User: An arginine on the target lies within reach of a serine and aspartates of a three-helix minibinder. The target is an AraC/XylS-type helix-turn-helix domain protein from Hyphomicrobiales.

Target sequence: MLSLEEIASGAGISVNSLQRLFHAAHGTTVFHYIRTQRLEQARLALESGDVSIAQAAYVAGYTSAANFSTAFKRRFGFTPKQSRQG

Starting binder: MSEFEEYVKASDEVLKEFFKKLKNIPNSKEYIKKMAKKLNDLDEVLEALAFAQEEYENAPEEEKKKLKEEIEKLKKLFKIIMEKMKELIKELS

Predicted starting complex, target first:
């Protein structure tokens, strides 16, 4: 599987430029906006019955189901389990 | 809708398609890991793009050409990653 660095070479952007920009962007309002959009996609998938809670959490960028559930409930007002039950 | 919001929306549509195709797959763990990695890379690129565009807006005129070139390369990188995500979805067929 190609690394991001290998794919970046195909786009002509240096690893140093990417690293500078990634560090500068971390924790910004844009970062949090994107996390929110990923939570929305996870919610839609859970409601449709397409995925388990663990699968949705992993794709949304969480390694802990508890952290996912906390962020999910904070955003939507109900838990991932409640979202699946409809 | 800004150009940035359009990029985010395009990624949402690809994820929606991925989730739909997972429903009928007995062992999806490997595909989920692969997609999660690609999405993480994509999100970092989107974050970098947004920051680079802000940097461009605040830059002295003599620096804008170099920053614009950097932005165009990030857009190209976004498109390459999106194609890799679409290729992964085709493997689920």
């Amino acid at each position: 599987m190609l690394s991001l660095e290998e794919i970046a070479s195909g786009a002509g952007i240096s690893v140093n430029s990417l690293q500078r920009l990634f560090h500068a962007a971390h924790g910004t309002t844009v970062f949090h906006y994107i996390r929110t959009q990923r939570l929305e996609q996870a919610r839609l998938a859970l409601e449709s019955g397409d995925v388990s809670i663990a699968q949705a959490a992993y794709v949304a960028g969480y390694t802990s189901a508890a952290n996912f559930s906390t962020a999910f409930k904070r955003r939507f007002g109900f838990t991932p389990k409640q979202s699946r039950q409809g | 809708m800004s150009e940035f919001e359009e990029y985010v929306k395009a990624s949402d549509e690809v994820l929606k398609e991925f989730f739909k195709k997972l429903k009928n797959i007995p062992n999806s763990k490997e595909y989920i890991k692969k997609m999660a990695k690609k999405l993480n890379d994509l999100d970092e690129v989107l974050e970098a793009l947004a920051f680079a565009q802000e940097e461009y807006e605040n830059a002295p005129e003599e620096e804008k050409k170099k920053l614009k070139e950097e932005i165009e390369k990030l857009k190209k990188l976004f498109k390459i990653i999106m194609e890799k995500m679409k290729e992964l979805i085709k493997e689920l067929s």

How are substitutions in the binder judged?

Reply: The complexes are predicted and their interfaces assessed computationally, so neither structures nor outcomes are measurements. Each round is compared with the reference, the leading design at that point.

User: What happens with p.Glu44Gly and p.Phe51Asn in helix 2?

Reply: The pair is disfavored by the calculation. Glu44 rested on target Phe22, and Phe51 covered target Leu21 and Ala24; their smaller replacements only graze the surface. Salt bridges to target Arg20 also disappear. Lost nonpolar coverage and glycine's helix-loosening tendency could both contribute.

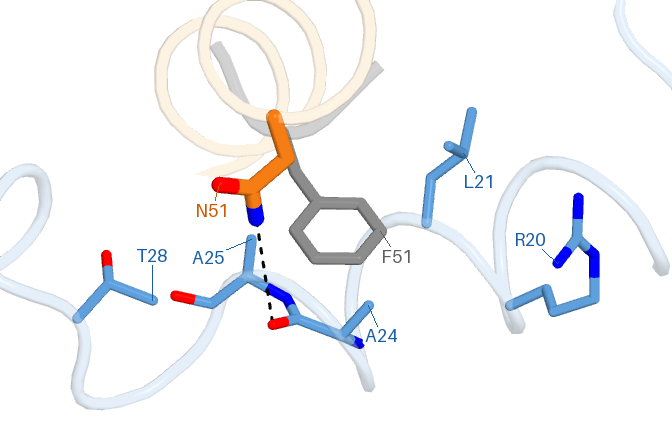
p.Phe51Asn near target Leu21, Ala24 and Ala25, with the old side chain gray, the new one orange and target residues blue. These views use one predicted model apiece and draw its polar contacts as dashes; the text goes by what most predictions agree on, which may be fewer bonds.

User: And p.Ala36Gly, in the same helix?

Reply: It is a far poorer predicted binder. Ala36 lay against target Tyr58, and with glycine no reliable complex emerges. The methyl group may matter for both touching the ring and keeping the helix firm.

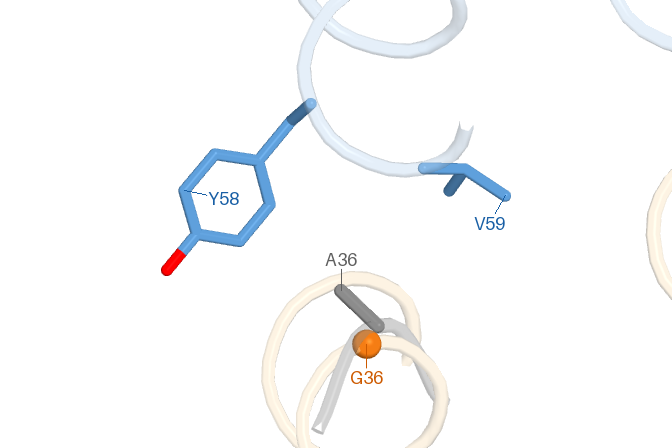
p.Ala36Gly, overlaid on the reference pose, near target Tyr58 and Val59.

User: What about p.Lys33Glu with p.Lys73Arg?

Reply: The calculation strongly disfavors them. Lys33 leaned on target Tyr58, while Lys73 touched target Gly12 and Ile13 and hydrogen-bonded to the Gly12 backbone. The variant has no dependable placement, so charge reversal and added bulk cannot be told apart as causes.

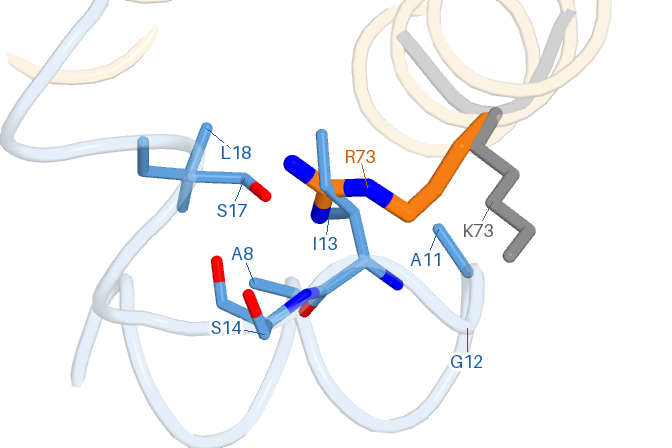
p.Lys73Arg, overlaid on the reference pose, near target Gly12 and Ile13.

User: How do p.Phe19Tyr and p.Glu47Ala fare?

Reply: The modelled interface improves, and both enter the reference. In helix 1, Tyr19 keeps phenylalanine's contacts with target Gln41, Ala45, Val51 and Val59 and adds Ala42. Ala47 still meets target Phe31, without placing a charge beside that ring. Either substitution could be responsible.

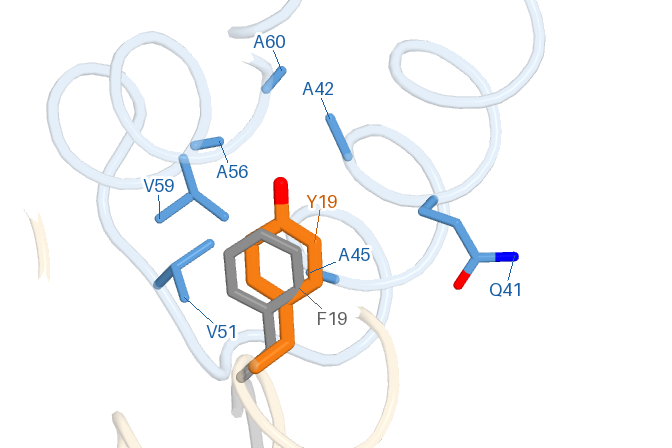
p.Phe19Tyr among target Gln41, Ala42, Ala45, Val51 and Val59.

User: What does p.Tyr19Glu do?

Reply: It makes a much poorer predicted binder, with no trustworthy docking arrangement. Tyr19 occupied a largely nonpolar patch around target Ala45, Val51 and Val59, where a carboxylate would probably shed water with little compensation.

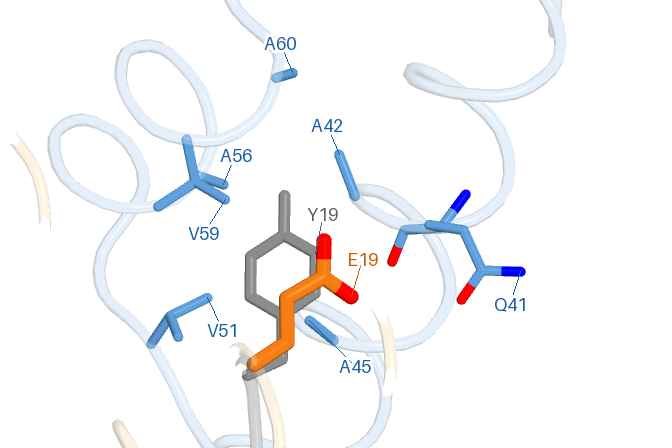
p.Tyr19Glu, overlaid on the reference pose, near target Ala45, Val51 and Val59.

User: And p.Val8Asn together with p.Leu39Pro?

Reply: These are heavily disfavored by the calculation. Val8 contacted target Tyr33 and Gln37, and Leu39 lay along target Arg38; now the complex cannot be placed with confidence. Proline may disrupt helix 2 and asparagine sacrifices a nonpolar surface, but neither effect is isolated.

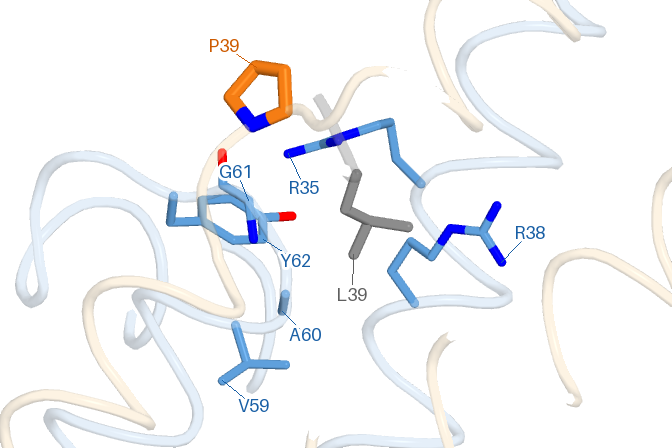
p.Leu39Pro, overlaid on the reference pose, near target Arg38 and Val59.

User: What comes of p.Asp41Glu?

Reply: The modelled interaction is essentially unchanged, so Asp41 stays. Either acid touches target Leu4, suggesting that this spot tolerates the extra length without rewarding it.

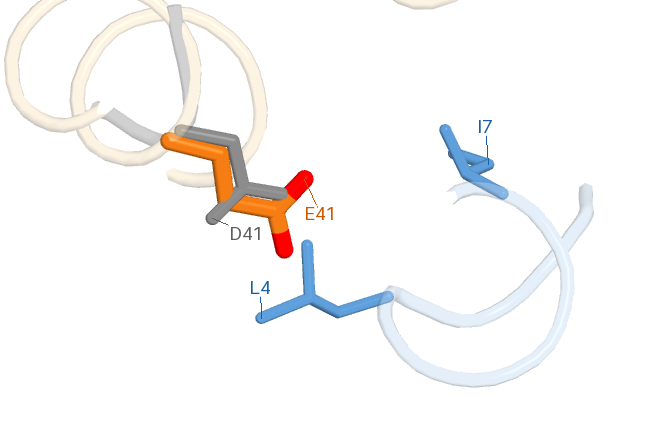
p.Asp41Glu beside target Leu4 and Ile7.

User: How about p.Val8Leu?

Reply: This is a better predicted binder and becomes the reference. Leu8 retains valine's contacts with target Tyr33 and Gln37, and binder Leu46 now reaches target Ile34. Leucine's longer reach and greater preference for helices may help the surfaces settle together.

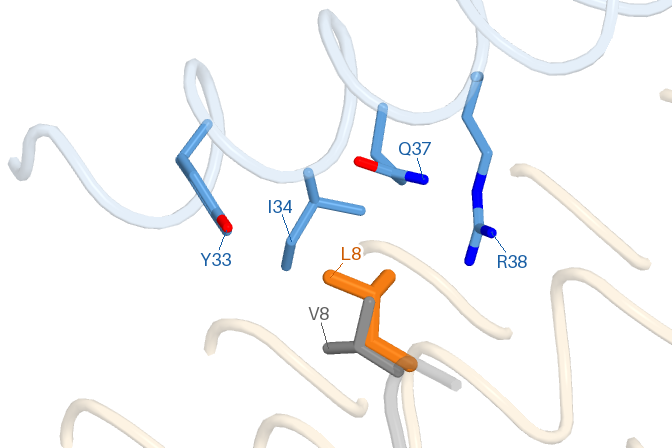
p.Val8Leu beside target Tyr33, Ile34 and Gln37.

User: What is the effect of p.Leu42Ala?

Reply: The modelled interface deteriorates. Leu42 only brushed target Arg38, and alanine has no consistent partner. Contacts shift elsewhere, including the loss of binder Leu77 against target Ala11, so leucine may support the binder's shape more than the interface directly.

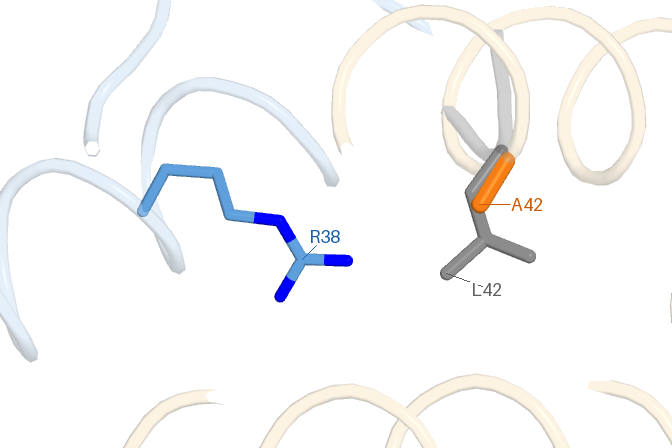
p.Leu42Ala near target Arg38.

User: And p.Lys73Ala, in helix 3?

Reply: It is favored by the calculation and carried forward. Ala73 gives up the hydrogen bond to target Gly12 but still touches Ile13, while binder Asp43 gains contact with target Arg35. Perhaps an exposed hydrogen bond did not repay the cost of restraining a flexible lysine, though the contacts leave this uncertain.

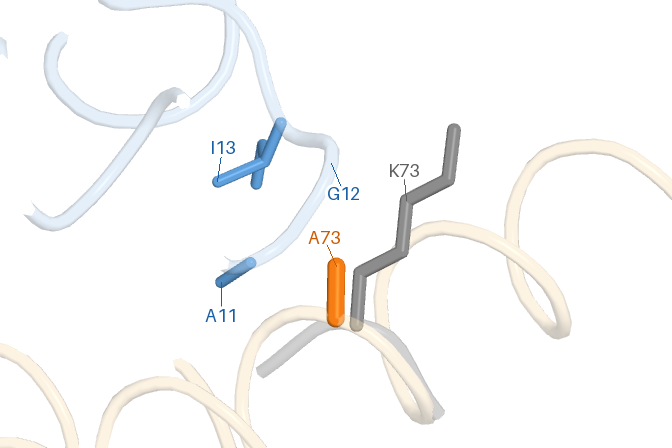
p.Lys73Ala near target Ala11, Gly12 and Ile13.

User: What about p.Glu44Ala?

Reply: The modelled interaction gets weaker. In this reference, Glu44 lies against target Phe22, His26 and Phe31 and hydrogen-bonds to His26. Alanine keeps only Phe22, suggesting that reach and a polar tip are useful here.

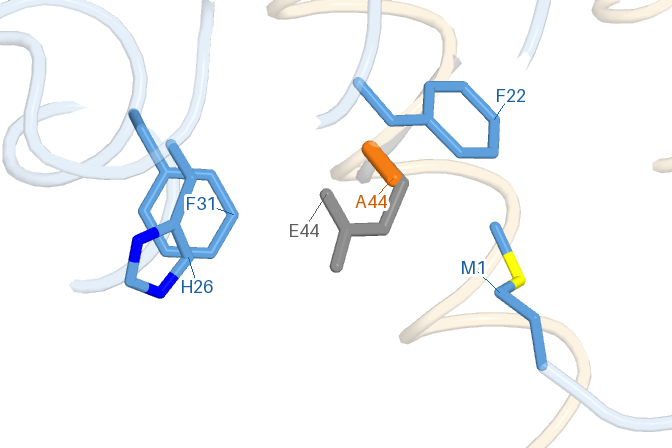
p.Glu44Ala near target Phe22, His26 and Phe31.

User: How does p.Asp43Met turn out?

Reply: The modelled interface deteriorates sharply. Asp43 formed salt bridges with target Arg35 and Arg38. Methionine touches target Phe31, Ile34 and Arg35 but cannot pair with those charges, and binder Phe4 and Leu8 lose target Tyr33. Nonpolar contact appears a poor exchange for this charge pairing.

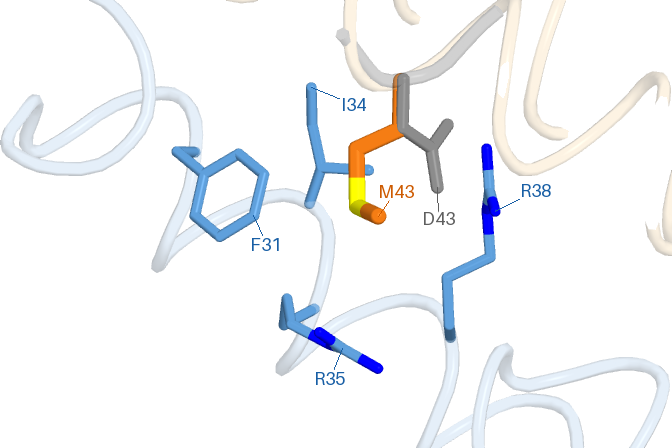
p.Asp43Met among target Phe31, Ile34, Arg35 and Arg38.

User: And p.Leu77Ala?

Reply: The result is a poorer predicted binder. Leu77 reached from helix 3 to target Ile7 and Leu18, whereas alanine just skims Ile7 and Ala11. It probably leaves this hydrophobic patch underfilled.

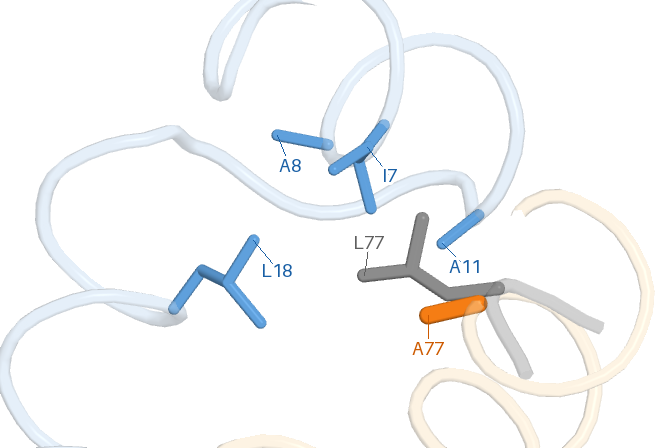
p.Leu77Ala near target Ile7, Ala11 and Leu18.

User: What does p.Ile80Val give?

Reply: The calculation shows no clear preference, and Ile80 is retained. Valine preserves the contact with target Ile7, so isoleucine's extra carbon seems dispensable.

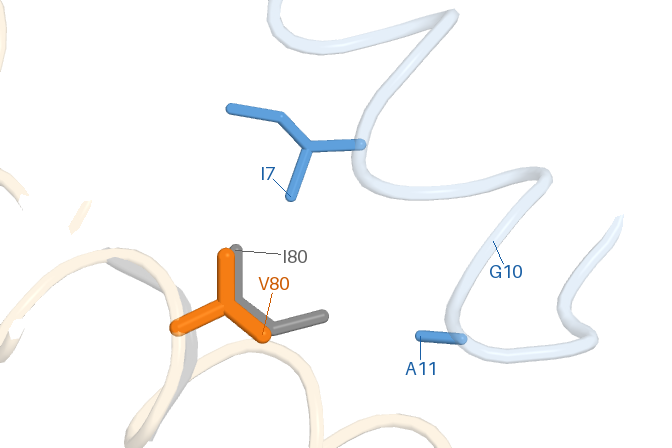
p.Ile80Val beside target Ile7 and Ala11.

User: What happens with p.Tyr19Asn?

Reply: The modelled interaction gets much weaker. Asparagine holds on to target Val51 but loses Gln41, Ala42, Ala45 and Val59. Since a neutral amide fares badly, as glutamate did, the patch seems to need a broad hydrophobic side chain, beyond simply avoiding charge.

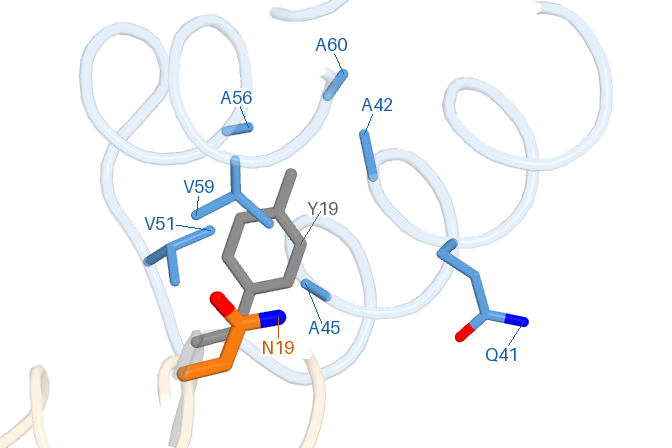
p.Tyr19Asn near target Gln41, Ala45, Val51 and Val59.

User: How about p.Asp43Met combined with p.Glu44Asp?

Reply: The combination is disfavored by the calculation. Met43 again forfeits the salt bridges to target Arg35 and Arg38. Asp44 keeps target Phe22 and the hydrogen bond to His26 but no longer reaches Phe31. The setback is milder than with methionine alone, for reasons the contacts do not reveal.

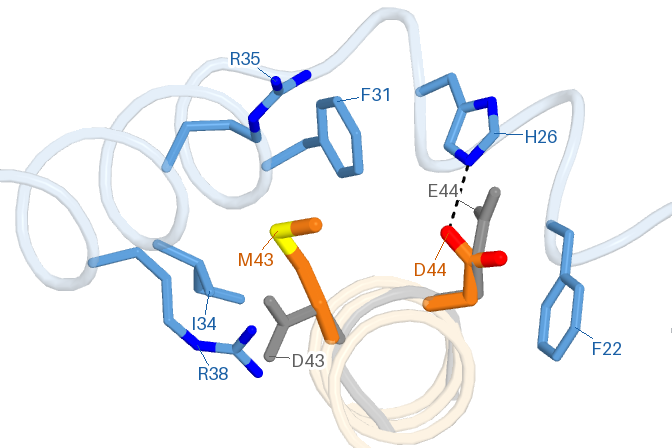
p.Asp43Met and p.Glu44Asp near target Phe22, His26, Phe31, Arg35 and Arg38.

User: And p.Ile32Ala with p.Phe51Asn?

Reply: Together they make a far poorer predicted binder. Ile32 nestled against target Gln55, Tyr58 and Val59, which alanine hardly reaches. Phe51 spanned target Leu21, Ala24, Ala25 and Thr28, while asparagine only grazes Ala24. Separate patches lose coverage at once, so each substitution's share is unknown.

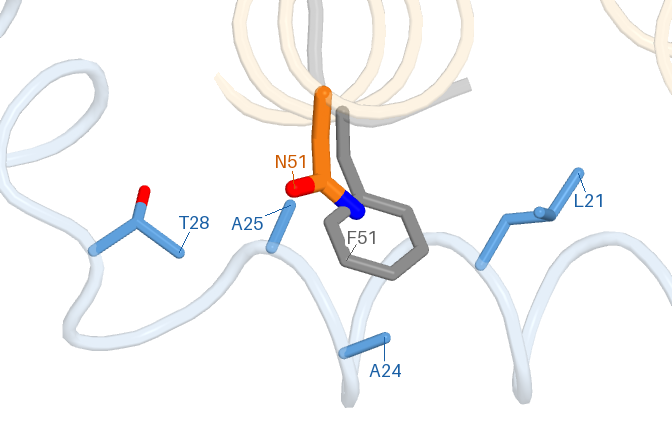
p.Phe51Asn near target Leu21, Ala24, Ala25 and Thr28.

User: What about p.Lys34Glu with p.Asp43Met?

Reply: The modelled interaction weakens. Glu34 drops the contact Lys34 made with target Met1, and Met43 lacks aspartate's pairing with target Arg35 and Arg38. That pairing is missing from every Met43 variant, making it the likely cause, though nothing in the contacts explains why this one suffers less than methionine alone.

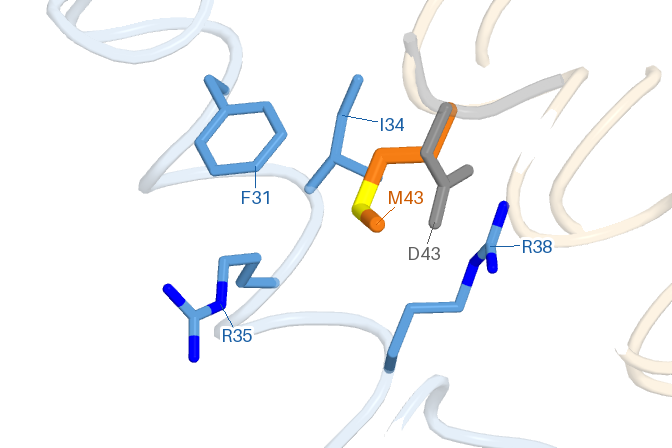
p.Asp43Met near target Phe31, Ile34, Arg35 and Arg38.

User: What is the outcome of p.Ala47Pro?

Reply: It is strongly disfavored by the calculation. Proline keeps alanine's contact with target Phe31 and adds Ile34, but helix 1 loses contacts with target Tyr33 and Gln37, along with binder Ser11's hydrogen bond to target Arg38. Lacking a backbone amide hydrogen, proline may distort helix 2 and displace its neighbor.

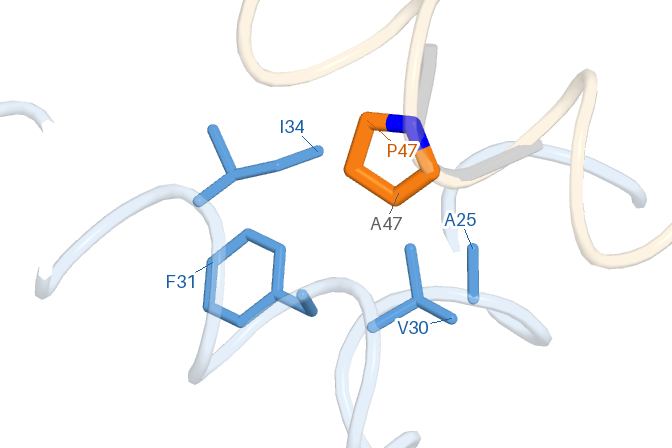
p.Ala47Pro beside target Phe31 and Ile34.

User: Which design comes out on top?

Reply: The one carrying p.Val8Leu, p.Phe19Tyr, p.Glu47Ala and p.Lys73Ala. It is a far better predicted binder than the start, with a confidently modelled interface.

Final binder: MSEFEEYLKASDEVLKEFYKKLKNIPNSKEYIKKMAKKLNDLDEVLAALAFAQEEYENAPEEEKKKLKEEIEALKKLFKIIMEKMKELIKELS

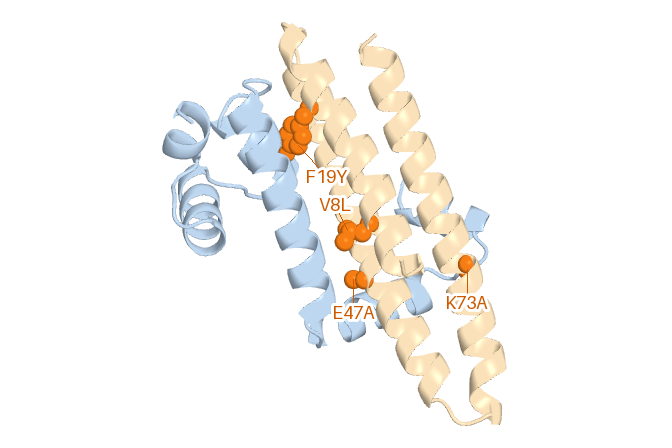
The final complex, with the target pale blue, the binder pale orange and side chains that differ from the start as orange spheres.

User: What does this target want from a binder?

Reply: The predictions favor broad hydrophobic coverage around a charged center. At that center, binder Asp43 pairs with target Arg35 and Arg38, and binder Ser11 and Asp12 also engage Arg38. Nearby, binder Glu44 offers target His26 a hydrogen-bond partner.

Around it, they favor an aromatic ring at binder position 19 over target Ala45, Val51 and Val59, leucine at 8 against target Tyr33 and Gln37, and leucine at 77 against target Ile7 and Leu18. Binder Ile32 and Phe51 cover further nonpolar surface, though they were changed only in pairs. Alanine suits binder positions 36 and 73 and is accommodated at 47, while 41 and 80 tolerate conservative swaps.

The predictions argue against small polar or charged residues at binder position 19, methionine in place of the acid at 43, and trimming 42, 44 or 77 to alanine. Every variant placing glycine or proline in helix 2 is also disfavored, even when a new contact appears.